# Binding-Site Substitutions in an Antibody Fv against Ribosomal Protein bS18-Alanine N-Acetyltransferase

The target was the [ribosomal protein bS18]-alanine N-acetyltransferase from a member of the Thermodesulfobacteriales, possibly one domain of the full protein.

Target sequence: MRIEDIRIRRARSSDLPQILAIEKESFPTPWSKEAFLKEFEKKNGVFLVIEEASEILGYICFWVIADEMHLANLAVRRDYRQKGLGKKLLEVALETAKRYGAKRALLEVRERNLAAIRLYQSLGFKFEGRRPRYYSDTGEDALLMGLSLT

The binder was an antibody Fv, with VH and VL each numbered sequentially from its first residue.

Starting design: VH: QVQLVQSGGEVKKPGASVKVSCKASGYTFENFPISWVRQAPGQGLEWMGWIDSRIDYANYEQKFQGRVTMTTDTSTGTAYMELRSLTSDDTAVYYCARLRSINDIIFTPRGMDVWGQGTTVTVSS VL: DIQLTQSPDSLAVSLGERATINCKSSQSLYNSVLKKNMLAWYQQKPGQPPKLLIYWASTRASGVPDRFSGSGSGTDFTLTISSLQAEDVAVYYCQQSYDRFFTFGGGTKVDIK

Folding the sequences together gives this model.
């Protein structure tokens, strides 16, 4: 895999079959096709993919509301994890959010999702709180994390 | 051929408002933000803001916050800039410009690659 | 606010000679995510809108003659016209896109000596 062959762009509806496959392998309760289709319509939302040679390797959905970026979804294809693609996606998303006036980035993450927590910490996200049993499918707590973009 | 065509020049009194239009053609309008830049007589370029119809968001330079409104009509491919509470300091040529980005889909600025012809706004008592 | 200071304010150069214009930024324009210096150069002839010459400090825009080149990184940037032509008489502006609020330099007027 070569960095110069990796492209980040806005998602298209034709990407959905590959996105849904990644989503299903990544989460206990995956987003539906309809949920992803709504992201294309969302006025304050941005939906990006990272690709190589027409293969979708990962994606990110986020929203900018007032001066806050809210990370809604982030996943990388299983066979491409631990190669920095999630970090690259999130770095580009944070840069984009700053250009849309975001002063903070916020997210919730499953307490047992250690890989995601390590990724967020590597970009400077800090623990800000916890919601007990927030994830009804697994009974997991949500960790609330934030990052200053100023 | 990519082209931005602006509305004609205007003469205004202090306290009035002006609304300048910018009609785009030759490309997919919503793929690129429209930037607005003005130039007072004998002066340099002053960036005013940009609008991105994809995310329905306008970003205004602090100096103009509260006095400027940027909008778009995607059905006609037209951008608008309205400046309110005019003073003689607002006398300038107003340009619209397309803001280009890498891959044309993600917001990563390459600069303002296509410019309108300019609209002269004169504010006199 | 990121301030851009251009020097000199004006410059007179003989036909066929080199013109050099400097732009200094109050802070680094290097974006480590994009790995680009977020600086552009524009040419403006009298009565005309600006024309994009260079973006990302050193990348020539489409259709711009080879005699125009950009260089520099971080805070210090240079536009070079290697062999000045009569049609190059204009005001040249640098502009940063590192911040969400863009700014222009004050301009450098280039004339034939």

Every structure described here was a computational prediction, and each verdict on binding was read from those predicted complexes, not from an experiment.

## CDR-H2 and target Y100

The first design carried VH Y57G in CDR-H2, and computed binding went down sharply against the reference, which was still the starting design. In the reference, the Y57 side chain hydrogen-bonded to the backbone of target Y100, at the end of a helix, and also lay against that residue. With glycine, the prediction no longer settled on a dependable placement of the binder. Glycine has no side chain to supply either interaction, which probably accounts for much of the loss. Y57 was kept.

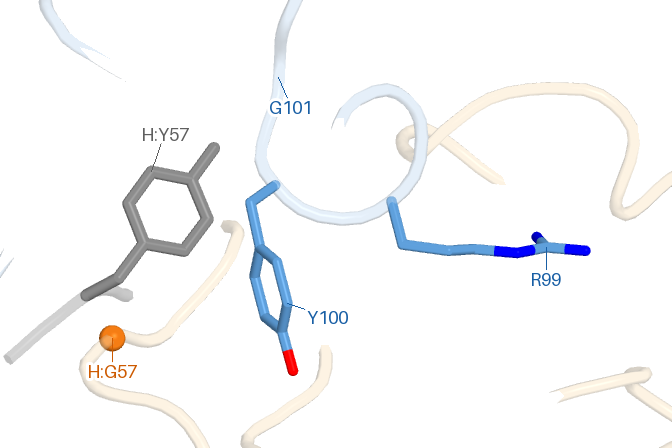
Close-up of VH Y57G, with the old side chain in gray, the new one in orange and target residues R99, Y100 and G101 in blue. These views use one predicted model apiece and draw its polar contacts as dashes; some don't hold up in repeat predictions, and the text doesn't count them.

The next design made the substitution VH I55L, also in CDR-H2, and computed binding was essentially unchanged. I55 had rested against target Y100; L55 kept that contact and added one with V46, on a neighboring strand. Elsewhere, VH I105 in CDR-H3 exchanged its contact with target R10 for one with I8. Leucine and isoleucine are both hydrophobic and equal in size, so a similar result was plausible. The reference retained I55.

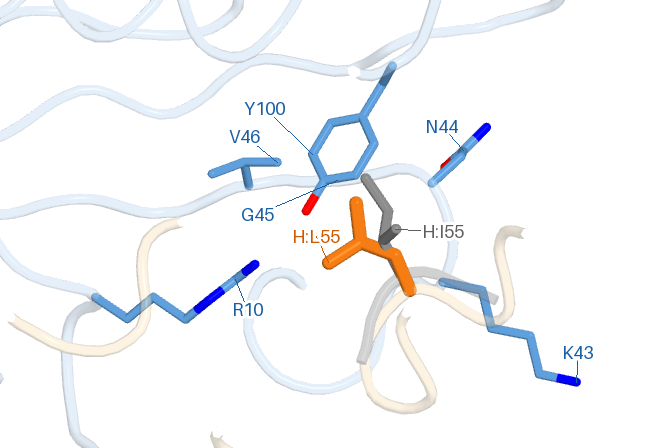
Close-up of VH I55L, with target residues R10, K43, N44, G45, V46 and Y100 drawn.

## The VL loops and the target helix

The VL substitution D99N, in CDR-L3, sent computed binding down sharply. D99 had only a marginal contact with target R99, and once it was replaced the binder could not be placed with confidence. Asparagine is close to aspartate in size but carries no charge, so the loss of a negative charge near a basic residue may have contributed. So slight a contact does not fully explain so large a drop. D99 stayed.

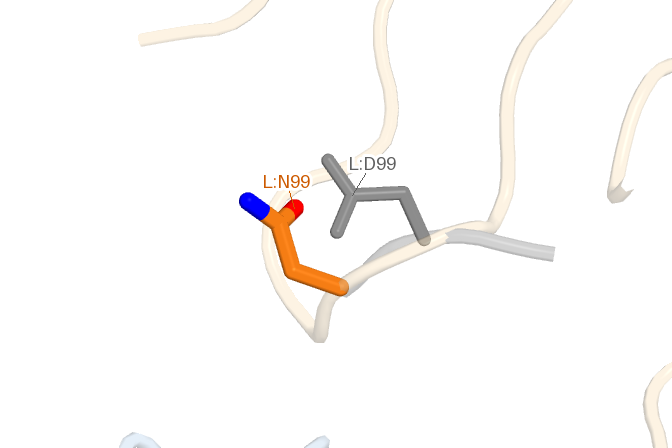
Close-up of VL D99N; no target residue is close enough to be drawn.

In CDR-L1, VL V33R was also followed by a large fall in computed binding. The reference V33 hydrogen-bonded through its backbone to target K88, while its side chain sat against E91 and E95 on the helix. Arginine would bring a positive charge towards two glutamates, which on charge alone looks attractive, yet no reliable placement was predicted. Its much greater size, where a compact valine had fitted, is one possible reason. V33 remained in the reference.

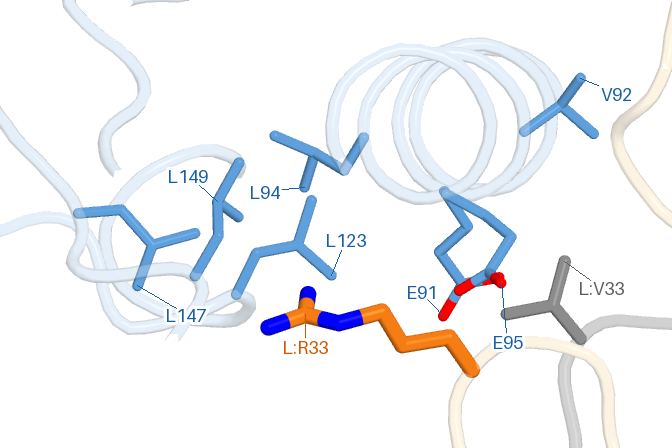
Close-up of VL V33R, with target residues E91, V92, L94, E95, L123, L147 and L149 drawn.

## VH D52 and VL R100

Attention returned to CDR-H2 with VH D52F, and computed binding went down by a wide margin. D52 had hydrogen-bonded to target Y100 in the reference. Phenylalanine offers an aromatic ring, but its side chain can neither form a hydrogen bond nor carry a charge, and the predicted complex lost its defined arrangement. The missing polar interaction is a likely contributor. D52 was retained.

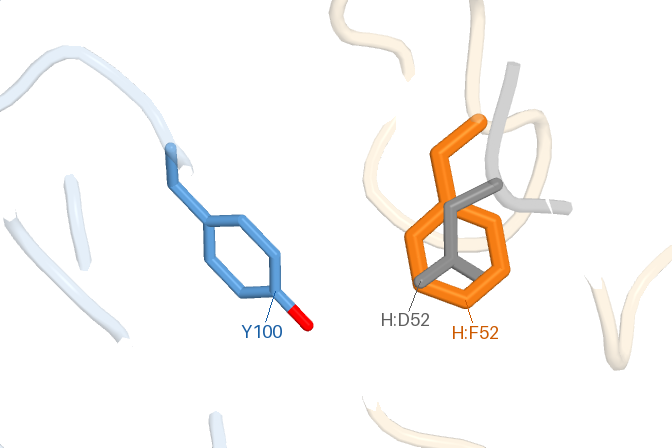
Close-up of VH D52F, with target residue Y100 drawn.

At the same position, VH D52S produced another steep decline in computed binding. Serine can in principle hydrogen-bond, as D52 did with target Y100, but it is shorter than aspartate and uncharged. Again the prediction gave no trustworthy position for the binder, so it could not be seen whether serine reached Y100. Being polar was evidently not sufficient here, and the reference did not change.

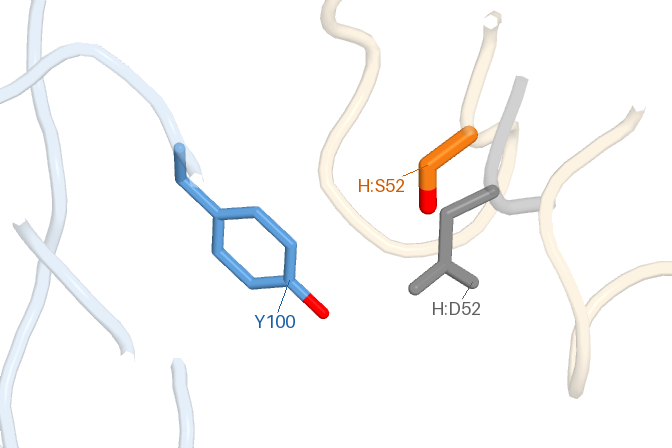
Close-up of VH D52S, with target residue Y100 drawn.

The VL substitution R100E, in CDR-L3, lowered computed binding severely. In the reference, R100 lay against target R99 and G101, where the helix gives way to a loop. Glutamate reverses the charge and, with basic residues K98, R99 and K103 nearby, might have been expected to suit the surface. The complex was instead no longer predicted with confidence, and the contacts do not show why; the shorter side chain may have given up useful contact. R100 was kept.

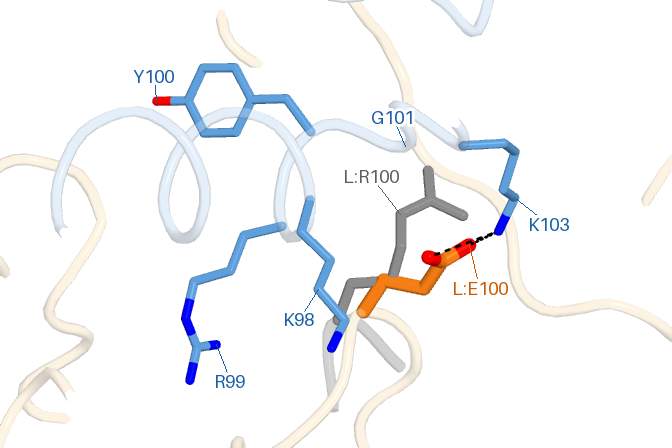
Close-up of VL R100E, with target residues K98, R99, Y100, G101 and K103 drawn.

With VH D52N, computed binding once more dropped far below the reference. Asparagine nearly matches aspartate in size and can hydrogen-bond, so the comparison with D52 and its bond to target Y100 chiefly tested the charge. No dependable complex was predicted. Phenylalanine, serine and asparagine all lack the negative charge of aspartate, which suggests that the charge itself mattered at this position. D52 stayed in place.

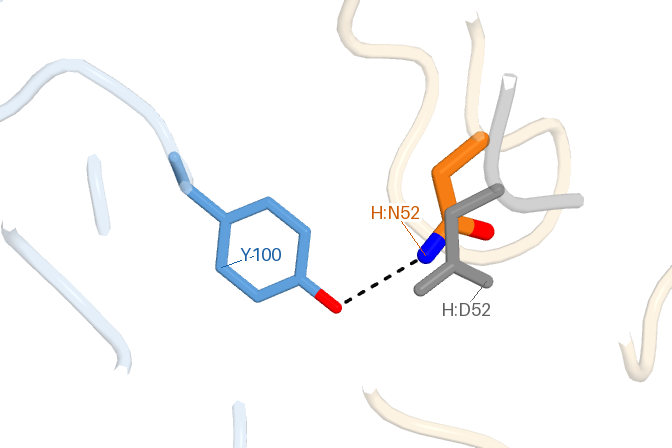
Close-up of VH D52N, with target residue Y100 drawn.

## CDR-L1 and the CDR-H3 loop

The VL substitution L34F, in CDR-L1, made computed binding go up. L34 had made no lasting contact with the target, whereas F34 lay against V92 and E95 on the helix. Its neighbor V33 gave up its own contact with E95 in the process. The larger aromatic side chain probably covered helix surface that leucine had left open. L34F was carried forward, and this design became the new reference.

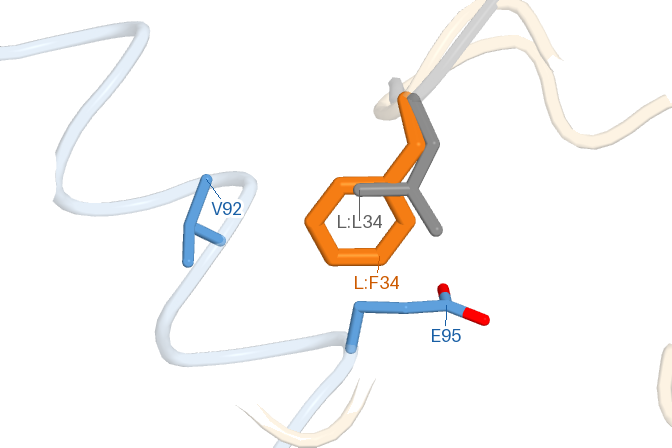
Close-up of VL L34F, with target residues V92 and E95 drawn.

In CDR-H3, VH I105V left computed binding about where it was. I105 sat against target R9 and R10, on a strand; the shorter V105 kept only a marginal contact with R9. At the same time, the backbone of VL Y98 gained a hydrogen bond to target R99. That gain may have offset the weaker contact at position 105, though the prediction cannot separate the two effects. I105 remained.

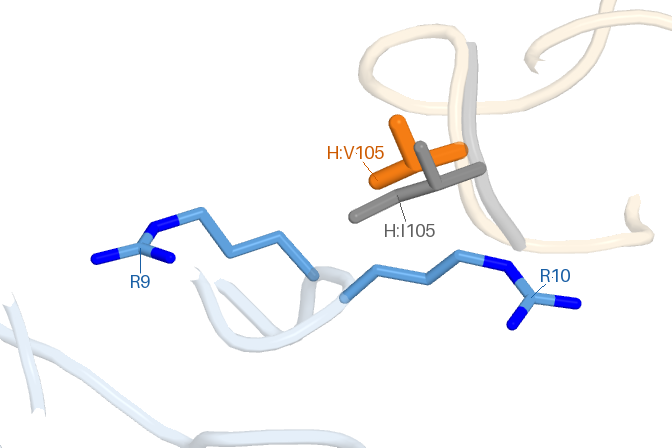
Close-up of VH I105V, with target residues R9 and R10 drawn.

## CDR-H2 beside the target strands, and CDR-L3

The substitution VH R54L, in CDR-H2, took computed binding down heavily. R54 lay along target R10 even though both residues are positively charged. Leucine removes that like-charge pairing and might therefore have seemed an improvement, but the predicted placement of the binder became unreliable. The longer arginine side chain may have been worth more for its reach than it cost in repulsion. R54 was retained.

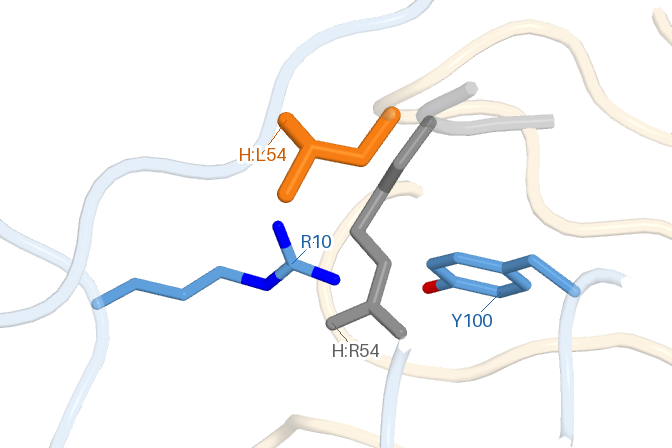
Close-up of VH R54L, with target residues R10 and Y100 drawn.

A second substitution at position 55, VH I55M, raised computed binding. In the reference, I55 touched target K43 and Y100; M55 kept Y100 and exchanged K43 for N44 and V46. Methionine is longer and more flexible than isoleucine, which may have let it follow this surface more closely. Contact with V46 cannot be the whole explanation, because L55 had also reached it without any gain. I55M joined L34F in the new reference.

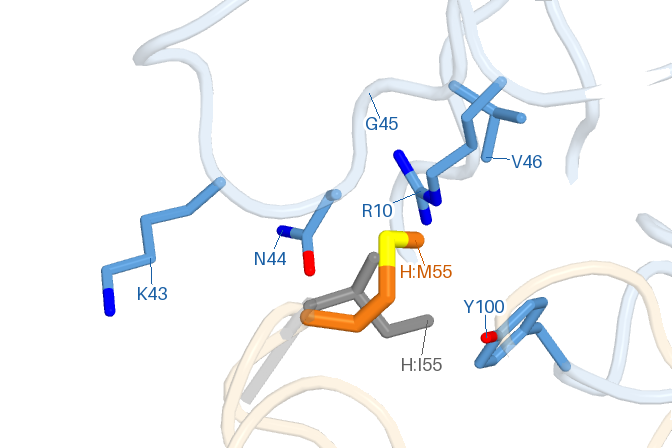
Close-up of VH I55M, with target residues R10, K43, N44, G45, V46 and Y100 drawn.

In CDR-L3, VL S97N brought no real change in computed binding. The backbone of S97 had hydrogen-bonded to target R99, and the backbone of N97 did the same. Because the interaction did not involve the side chain, exchanging one small polar residue for a somewhat larger one probably had little to disturb. S97 was left in the reference.

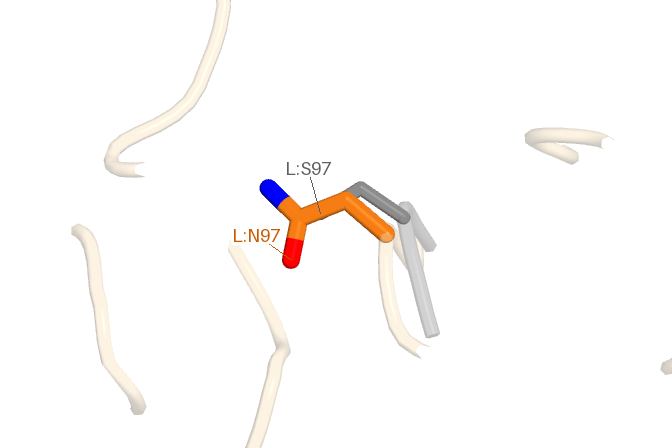
Close-up of VL S97N; no target residue is close enough to be drawn.

## VH Y57 and CDR-H3 position 107

The VH substitution Y57D cut computed binding drastically. Y57 still hydrogen-bonded through its side chain to the backbone of target Y100 and lay against the same residue, but D57 held no lasting contact with the target. Aspartate is polar, yet it is shorter than tyrosine and has no aromatic ring. Glycine lacks those features too, so both results are consistent with a need for the large aromatic side chain. Y57 was kept.

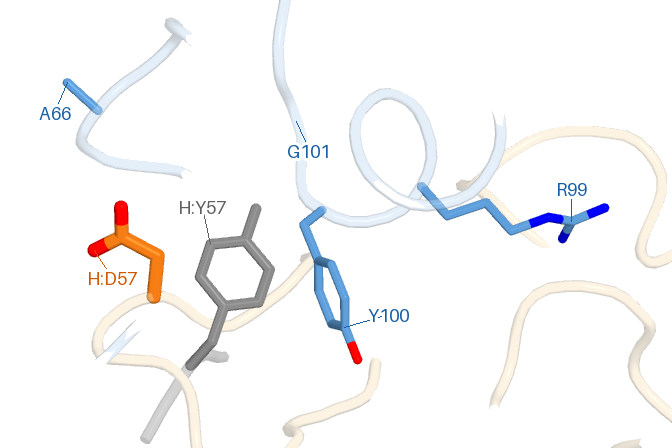
Close-up of VH Y57D, with target residues A66, R99, Y100 and G101 drawn.

In CDR-H3, VH F107A sent computed binding up by a large margin. F107 had offered a backbone hydrogen bond to target R99; A107 instead sat against E95 and T96 on the helix. VH I105 also gained contact with T96, and the backbone of VL D99 gained a hydrogen bond to R99. The smaller side chain may have allowed CDR-H3 to settle closer to the helix. F107A was carried forward with L34F and I55M.

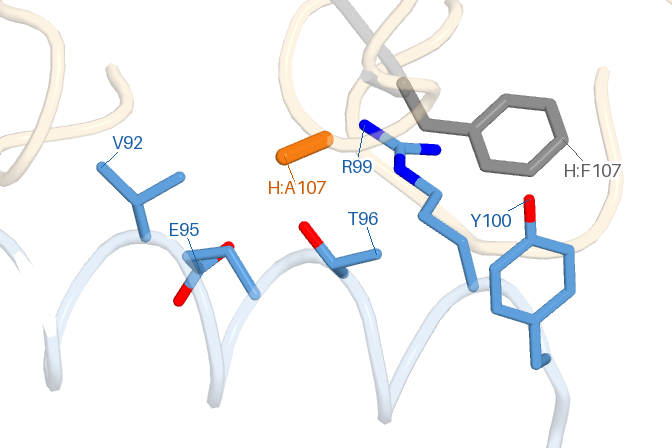
Close-up of VH F107A, with target residues V92, E95, T96, R99 and Y100 drawn.

The same position then received isoleucine, as VH A107I, and computed binding went down sharply. I107 kept the contacts with target E95 and T96, added V92, and regained a backbone hydrogen bond to R99. These local contacts look richer, so they do not explain the fall. The bulk of the side chain is a possible cause, since phenylalanine had also compared poorly with alanine here. A107 stayed.

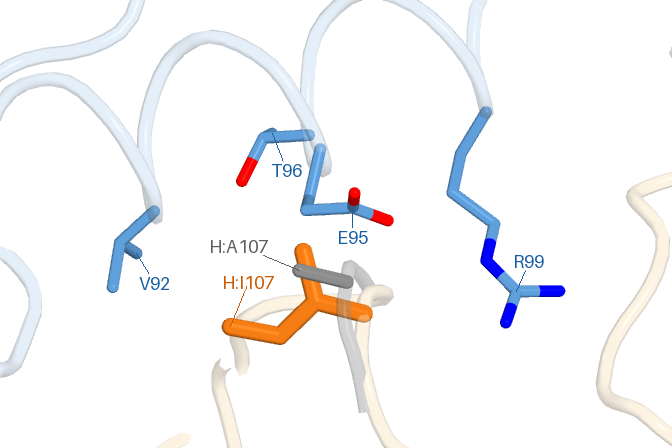
Close-up of VH A107I, with target residues V92, E95, T96 and R99 drawn.

## The assembled interface

The best design combined VL L34F, VH I55M and VH F107A, and its computed binding was far above that of the starting design.

Best design: VH: QVQLVQSGGEVKKPGASVKVSCKASGYTFENFPISWVRQAPGQGLEWMGWIDSRMDYANYEQKFQGRVTMTTDTSTGTAYMELRSLTSDDTAVYYCARLRSINDIIATPRGMDVWGQGTTVTVSS VL: DIQLTQSPDSLAVSLGERATINCKSSQSLYNSVFKKNMLAWYQQKPGQPPKLLIYWASTRASGVPDRFSGSGSGTDFTLTISSLQAEDVAVYYCQQSYDRFFTFGGGTKVDIK

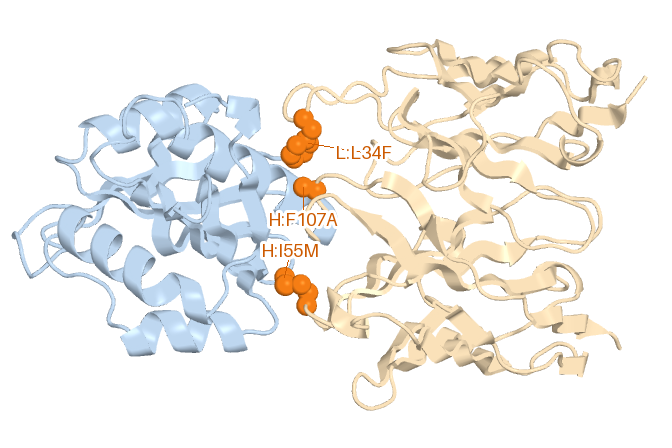
The whole final complex, with the target in pale blue, the binder in pale orange and the side chains that differ from the start as orange spheres.

## What this target wants from a binder

The predictions favored a binder that held target Y100 from CDR-H2 while CDR-L1 and CDR-H3 covered the helix around V92, E95 and T96. At VH 57 they favored tyrosine, whose ring and hydrogen bond neither glycine nor aspartate replaced. At VH 52 they favored aspartate, and neither similar size nor polarity made up for its charge. VH 55 accepted hydrophobic side chains, with methionine ahead of isoleucine and leucine.

On the helix, phenylalanine was favored over leucine at VL 34, and compact valine over arginine at VL 33. VH 107 called for a small residue: alanine outranked both phenylalanine and isoleucine, even though isoleucine made more extensive local contacts. VH 105 tolerated isoleucine or valine, but that comparison preceded F107A and might differ beside A107.

Charge was a poor guide by itself. The predictions favored keeping VH R54 near target R10 and VL R100 near R99, and they disfavored placing arginine near the glutamates at VL 33. VL D99 also appeared important, for reasons its contacts only partly showed, while VL 97 was permissive because its hydrogen bond came from the backbone. Most of these positions were tested with only one or two replacements, so the preferences remain provisional.